Interviewer: The target is an acyl carrier protein from Streptomyces, possibly a single domain of it: MDADDALEYIRTTLADLLAEVLHMDAGQLDHHLRLDHYGMDSLMAAQVLVTVHQRYGIDIPPMELLCSNGTIDDLARILYVRLGLAGQSSSAAPAGVPAQASEEKEPETASARPVA

The starting binder is a nanobody: QVQLVESGGGLVQAGGSLRLSCAASGRTFSINAMGWFRQAPGKEREIVGAIRWDDGKTYYADSVRGRVTISRDYAQNTVYLQMNSLKPEDTAVYYCAASRVIDFELYYYAPVYAYWGQGTQVTVSS

Predicted structure:
């Protein structure tokens, strides 16, 4: 199972989003430095959280971000947990369903981007 | 608050074809992808394939590639799984699932799907 690959994919995706919001290149962002170091304010944070909702279907309460260190890594881990990937890193079935649907690793022929 | 209802399962001879349907109702505006999973007796549930709702982009597992097609009817909030050249090893309960995630790369992972149907039995006889 490639749950660790999913976390890295999420980190990369968030870095790209934040770079766009901050008007920076993603390579300029340290994933472990607080985003307010780069000038992120509450309006930018709201914009990020709206985009996260649109992309992942996840509503992250502002308080949850405030209780974190406000880094890219923190946001990525919040999403990773909220998507259910952390407790089921081996492609486990959805919660409440008796069968554990083991996803095989990401399909090589479709790569991690099915049909794409 | 999304409900998924599968239909179209049944008994079919090897080499035959079958089309499964999954109708979504409720707050369907939150659905960005739909997927099909299956679970054979004594085995773990596995992905069959998925479709991104807005653009129709599809993913298929290697075990079924070339033999299945996923399509959608956007107006009826329904996704279909067309299965051809069926084999006895395709015998399983087939589940429809729906996800709020837009990122295509994540559709492989079952936890990404927030809503699940009850399943429909497909049995392929020799």

How does it sit?

Designer: Every structure and every effect on binding discussed here is a computational prediction, with nothing measured. Numbering runs sequentially along each chain, without an antibody scheme.

The nanobody mainly uses its CDR3 loop. Its Val101, Ile102, Asp103, Glu105 and Leu106 cover a helical patch formed by the target's Tyr9, Arg55 and Tyr56. Further along, its Tyr109 reaches the target's N-terminus and Leu85, while its Pro111 rests against Gly84, Leu85 and Gln88. Framework residues Gln39 and Arg45 touch the target's Ala99 and Ala101, respectively.

Interviewer: Take the binder's Ile102 to Ala. What does the isoleucine do?

Designer: It lies against the target's Arg55, and their backbones share a hydrogen bond. With alanine, the model finds binding more likely, so this becomes the running best. The pose shifts, but both interactions survive, suggesting that the bulky side chain is dispensable.

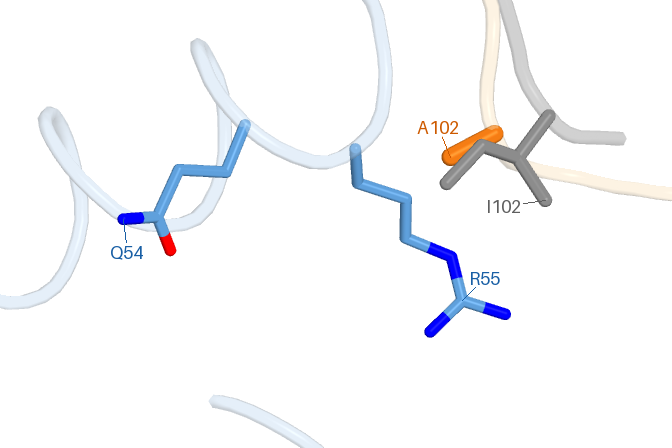
Ile102 to Ala near the target's Gln54 and Arg55, with the old side chain gray, the new one orange and target residues blue. Dashes in these pictures mark polar contacts in a single prediction; the description keeps to bonds found in a majority of the models.

Interviewer: What about Thr58 to Ser with Asp103 to Tyr?

Designer: Thr58, in CDR2, has no consistent contact. Asp103 forms a salt bridge with the target's Arg55 and hydrogen bonds with Tyr9 and Tyr56. This variant is far less likely to bind, by the model, and has no reliable pose. Losing the carboxylate is the natural suspect, though the changes aren't separated.

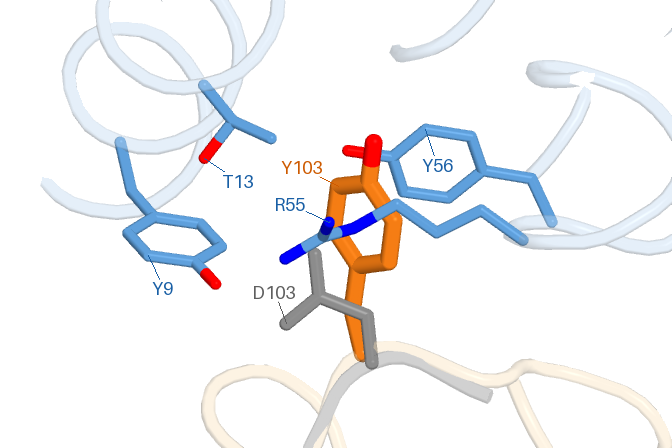
Asp103 to Tyr, laid onto the earlier pose, with the target's Tyr9, Thr13, Arg55 and Tyr56.

Interviewer: And Tyr109 to Val?

Designer: The tyrosine hydrogen-bonds to the backbone of the target's Met1 and Asp2, and also lies against Ala6 and Leu85. The predicted chance of binding drops sharply, and no clear placement emerges. Valine may be too short to span that surface.

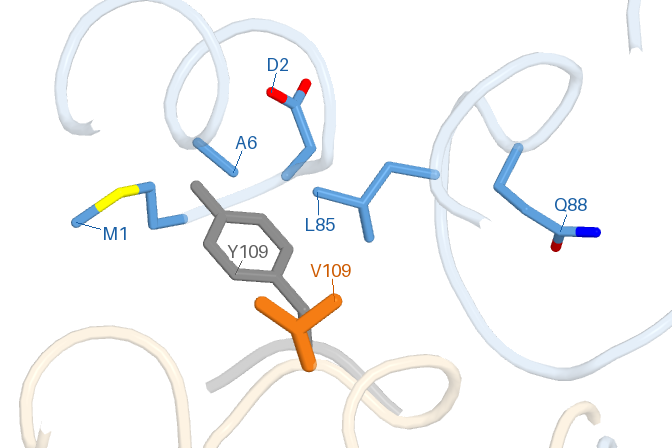
Tyr109 to Val beside the target's Met1, Asp2, Ala6 and Leu85.

Interviewer: How does Tyr113 to His fare?

Designer: This CDR3 tyrosine makes no lasting contact with the target. Histidine leaves the binder less likely to bind in the model, with its position uncertain. The contacts don't explain why.

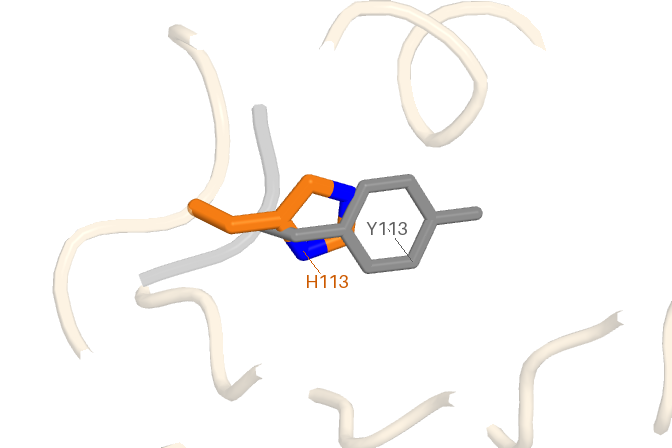
Tyr113 to His, with no target residue close enough to draw.

Interviewer: Suppose we change Val112 to Ile.

Designer: The valine, also in CDR3, only grazes the target's Leu83 and Leu85. Binding becomes more likely, by the model, and the running best now carries Ala102 and Ile112. In a shifted pose, the isoleucine settles against Leu83. Its extra carbon probably closes a gap between hydrophobic side chains.

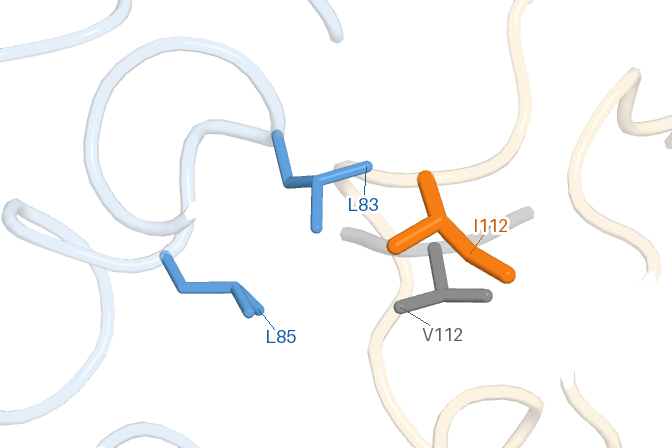
Val112 to Ile beside the target's Leu83 and Leu85.

Interviewer: What happens with Asp103 to Tyr plus Tyr109 to Trp?

Designer: Asp103 holds the target's Arg55, Tyr9 and Tyr56, while Tyr109 bonds to its N-terminal backbone. The model rates the pair much less likely to bind and cannot place the variant with confidence. The missing aspartate could account for that, so we learn little about tryptophan.

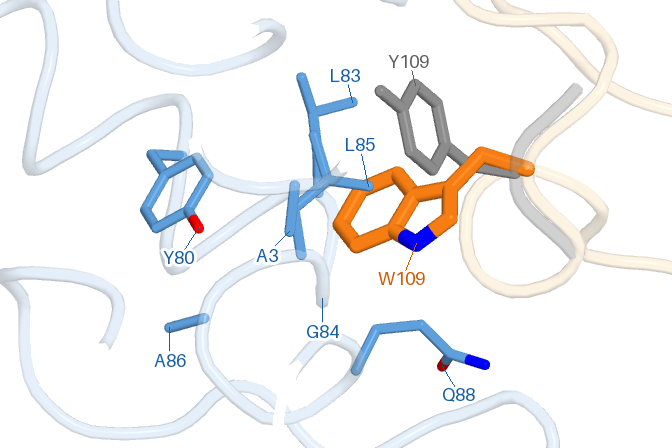
Tyr109 to Trp, laid onto the earlier pose, near the target's Ala3, Tyr80, Leu85 and Gln88.

Interviewer: What does Ala110 to Glu do?

Designer: Ala110 has no regular target partner, though both its CDR3 neighbours touch Leu85. Glutamate makes predicted binding far less likely, leaving no dependable pose. No lost contact explains it; perhaps a larger, charged residue disturbs this stretch of loop.

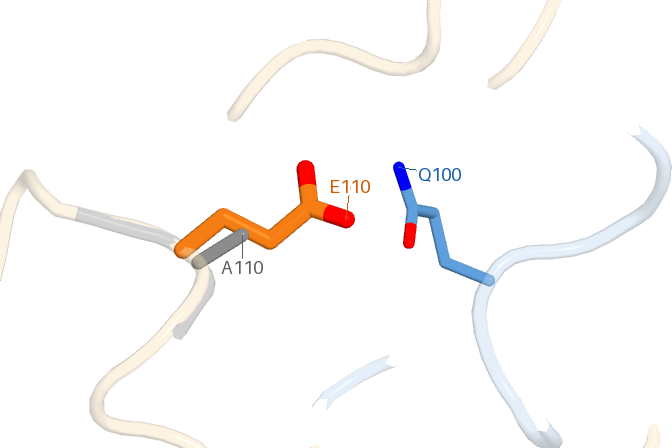
Ala110 to Glu, laid onto the earlier pose, with the target's Gln100.

Interviewer: Consider Tyr108 to Phe with Ile112 to Val.

Designer: Tyr108 brushes the target's Met1, and Ile112 leans on Leu83. By the model, this variant is less likely to bind. The pose shifts, Phe108 still hardly reaches Met1, and valine again only skims Leu83 and Leu85. Undoing the earlier gain is a plausible cause, though phenylalanine may contribute.

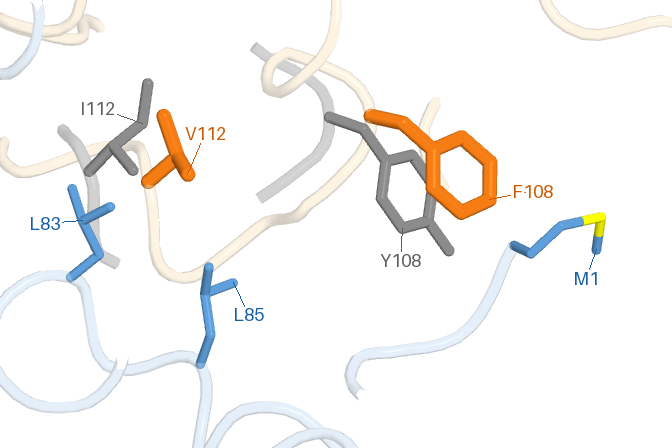
Tyr108 to Phe and Ile112 to Val, with the target's Met1, Leu83 and Leu85.

Interviewer: And Tyr109 to Phe?

Designer: That removes the hydroxyl from the residue that hydrogen-bonds to the target's Met1 and Asp2. The modelled likelihood of binding is about unchanged, and the running best keeps tyrosine. In a different pose, phenylalanine lacks those bonds but lies against Met1, Asp2, Ala3, Ala6 and Leu85. Packing here seems to matter more than the hydroxyl.

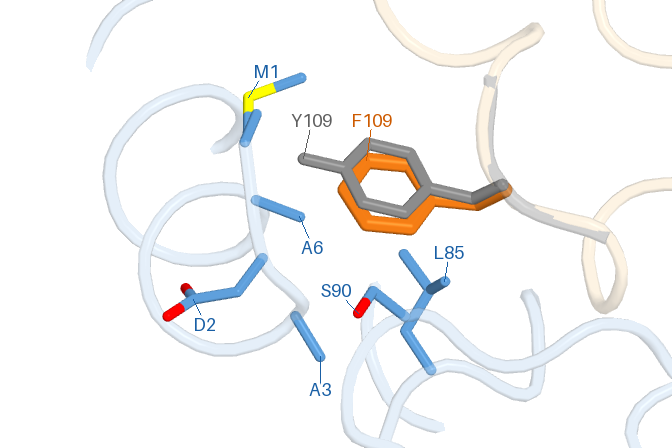
Tyr109 to Phe, with the old binder laid onto the new pose, near the target's Met1, Asp2, Ala3, Ala6 and Leu85.

Interviewer: What about Tyr108 to Arg together with Tyr109 to Leu?

Designer: Tyr108 scarcely meets the target's Met1, while Tyr109 covers Met1, Asp2, Ala6 and Leu85. The model makes this variant more likely to bind, and both changes join the running best. With a shift in pose, Arg108 lies along Met1 and hydrogen-bonds to its backbone, while Leu109 contacts Asp2 and Leu85. They appear to divide the old tyrosine's polar and hydrophobic jobs, and arginine may suit the acidic N-terminal stretch. Neither can be credited alone.

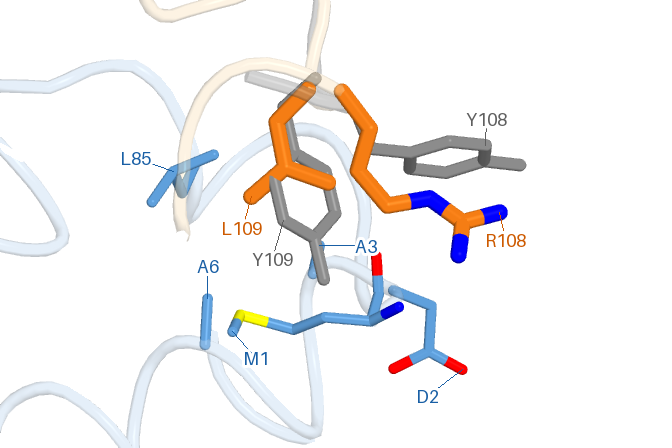
Tyr108 to Arg and Tyr109 to Leu, with the target's Met1, Asp2 and Leu85.

Interviewer: How about Asp103 to Trp and Glu105 to Leu?

Designer: Asp103 retains its polar network, now including a backbone hydrogen bond with the target's Arg55, and Glu105 rests on Tyr9. The variant is much less likely to bind, by the model, and finds no convincing pose. Hydrophobic bulk probably cannot replace that network, though either change could hurt.

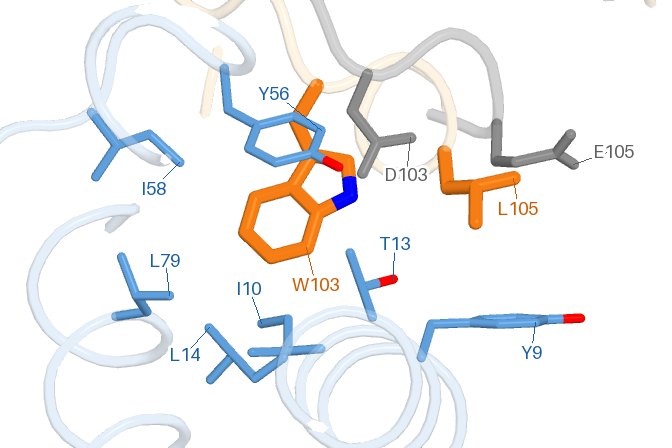
Asp103 to Trp and Glu105 to Leu, near the target's Tyr9, Thr13 and Tyr56.

Interviewer: And Asp103 to Gln by itself?

Designer: The aspartate's partners are still the target's Arg55, Tyr9 and Tyr56. Predicted binding becomes far less likely, with no trustworthy pose. This isolates the position. Glutamine can hydrogen-bond but is neutral and longer, so charge, a short reach or both seem necessary.

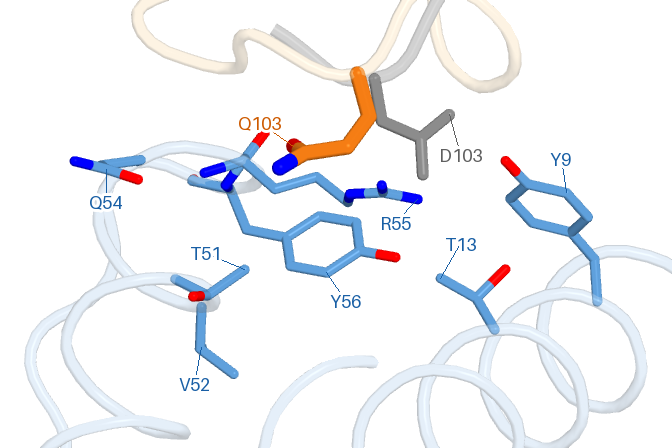
Asp103 to Gln, laid onto the earlier pose, with the target's Tyr9, Arg55 and Tyr56.

Interviewer: What comes of Leu109 to Ala with Ala114 to Met?

Designer: Leu109 sits against the target's Asp2 and Leu85; Ala114, in CDR3, has no stable contact. The modelled chance of binding falls steeply. The pose shifts, Ala109 just grazes Leu85 and Gln88, Met114 finds no steady partner, and Arg108 loses its hydrogen bond to Met1. Leucine's bulk may help position its neighbour, though methionine could share the blame.

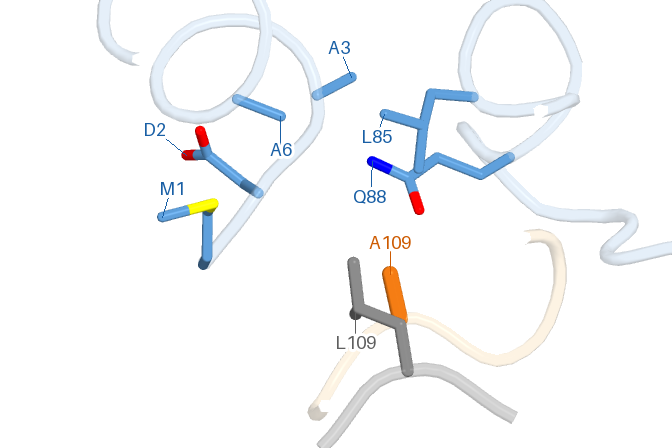
Leu109 to Ala near the target's Met1, Asp2, Leu85 and Gln88.

Interviewer: Take Glu105 to Ser with Tyr113 to Arg.

Designer: Glu105 touches the target's Tyr9, while Tyr113 has no steady partner. Together the changes leave the binder far less likely to bind in the model, and its placement is unresolved. Lost packing on Tyr9 or an altered loop shape could be responsible.

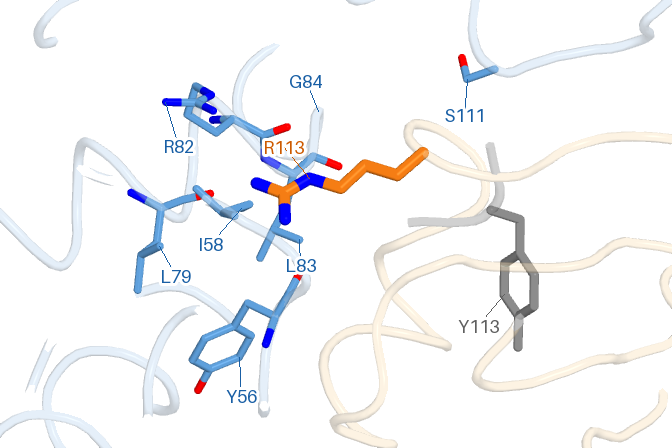
Tyr113 to Arg, laid onto the earlier pose, near the target's Tyr56, Arg82 and Leu83.

Interviewer: What about Ala114 to Ser?

Designer: The alanine makes no consistent target contact. By the model, the variant is about as likely to bind, and alanine stays. The pose shifts, but serine gains no lasting contact either, so a small polar group seems tolerated.

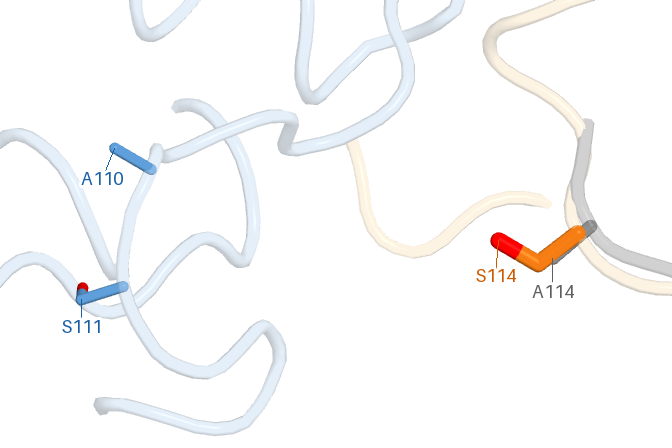
Ala114 to Ser near the target's Ala110 and Ser111.

Interviewer: And Asp103 to Asn with Ile112 to Trp?

Designer: Asp103 pairs with the target's Arg55 and both tyrosines, and Ile112 meets Leu83. The model considers binding much less likely and gives no firm pose. Asparagine keeps aspartate's size without its charge, which hints that the salt bridge matters, but tryptophan might also crowd Leu83.

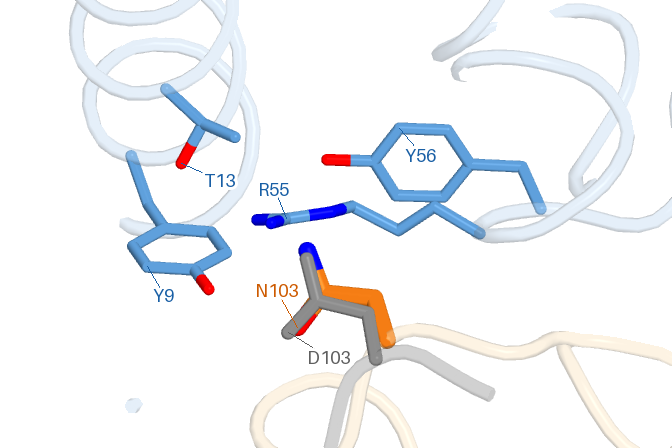
Asp103 to Asn, laid onto the earlier pose, with the target's Tyr9, Arg55 and Tyr56.

Interviewer: How does Tyr113 to Gly turn out?

Designer: Tyr113 still has no persistent hold on the target. With glycine, the predicted likelihood of binding plunges and the pose is uncertain. Taken with the histidine result, this suggests the tyrosine supports CDR3's shape, something the target contacts cannot confirm.

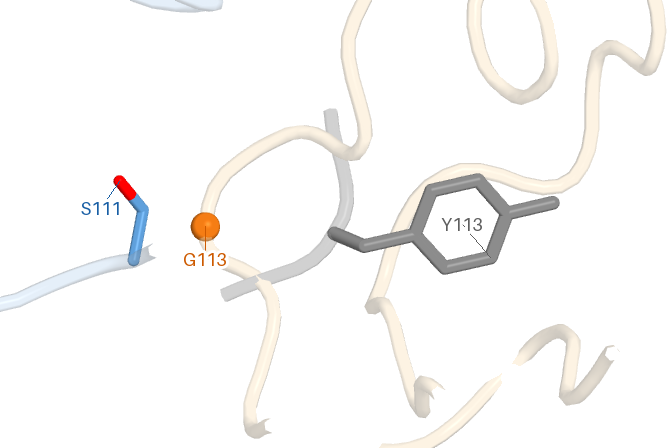
Tyr113 to Gly, laid onto the earlier pose, with the target's Ser111.

Interviewer: And Pro111 to Tyr?

Designer: The proline nestles against the target's Gly84, Leu85 and Gln88. Tyrosine is far less likely to bind, by the model, and yields no credible pose. Proline probably offers both a compact fit and a constrained backbone, which tyrosine lacks.

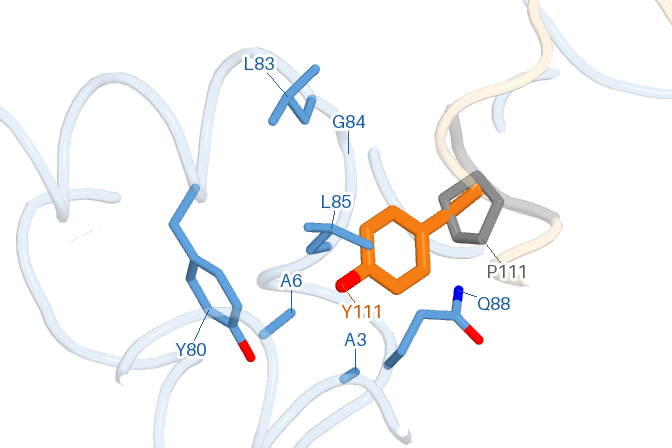
Pro111 to Tyr, laid onto the earlier pose, near the target's Gly84, Leu85 and Gln88.

Interviewer: Which design comes out best overall?

Designer: The one carrying Ile102 to Ala, Tyr108 to Arg, Tyr109 to Leu and Val112 to Ile: QVQLVESGGGLVQAGGSLRLSCAASGRTFSINAMGWFRQAPGKEREIVGAIRWDDGKTYYADSVRGRVTISRDYAQNTVYLQMNSLKPEDTAVYYCAASRVADFELYRLAPIYAYWGQGTQVTVSS

The model finds it far more likely to bind than the starting design, with moderate confidence in the interface. Beyond CDR3, its framework Trp116 rests on the target's Arg113 and Pro114.

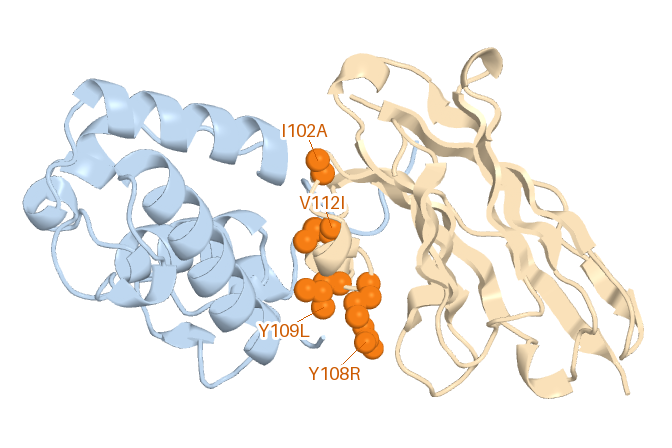
The whole final complex, with the target pale blue, the binder pale orange and side chains that differ from the start as orange spheres.

Interviewer: So what does this target want from a binder?

Designer: The predictions favor a CDR3 that spans two patches. At the target's Tyr9, Arg55 and Tyr56, they favor the short, charged Asp103, with a small residue at binder position 102 and packing from Val101, Glu105 and Leu106. At the target's N-terminus and Leu83 to Gln88, they favor Arg108 paired with Leu109, a compact Pro111, and isoleucine over valine at 112.

They weigh against replacing Asp103, shrinking position 109 to valine or alanine, putting glutamate at 110 or tyrosine at 111, and giving up Tyr113, even though it makes no steady contact with the target.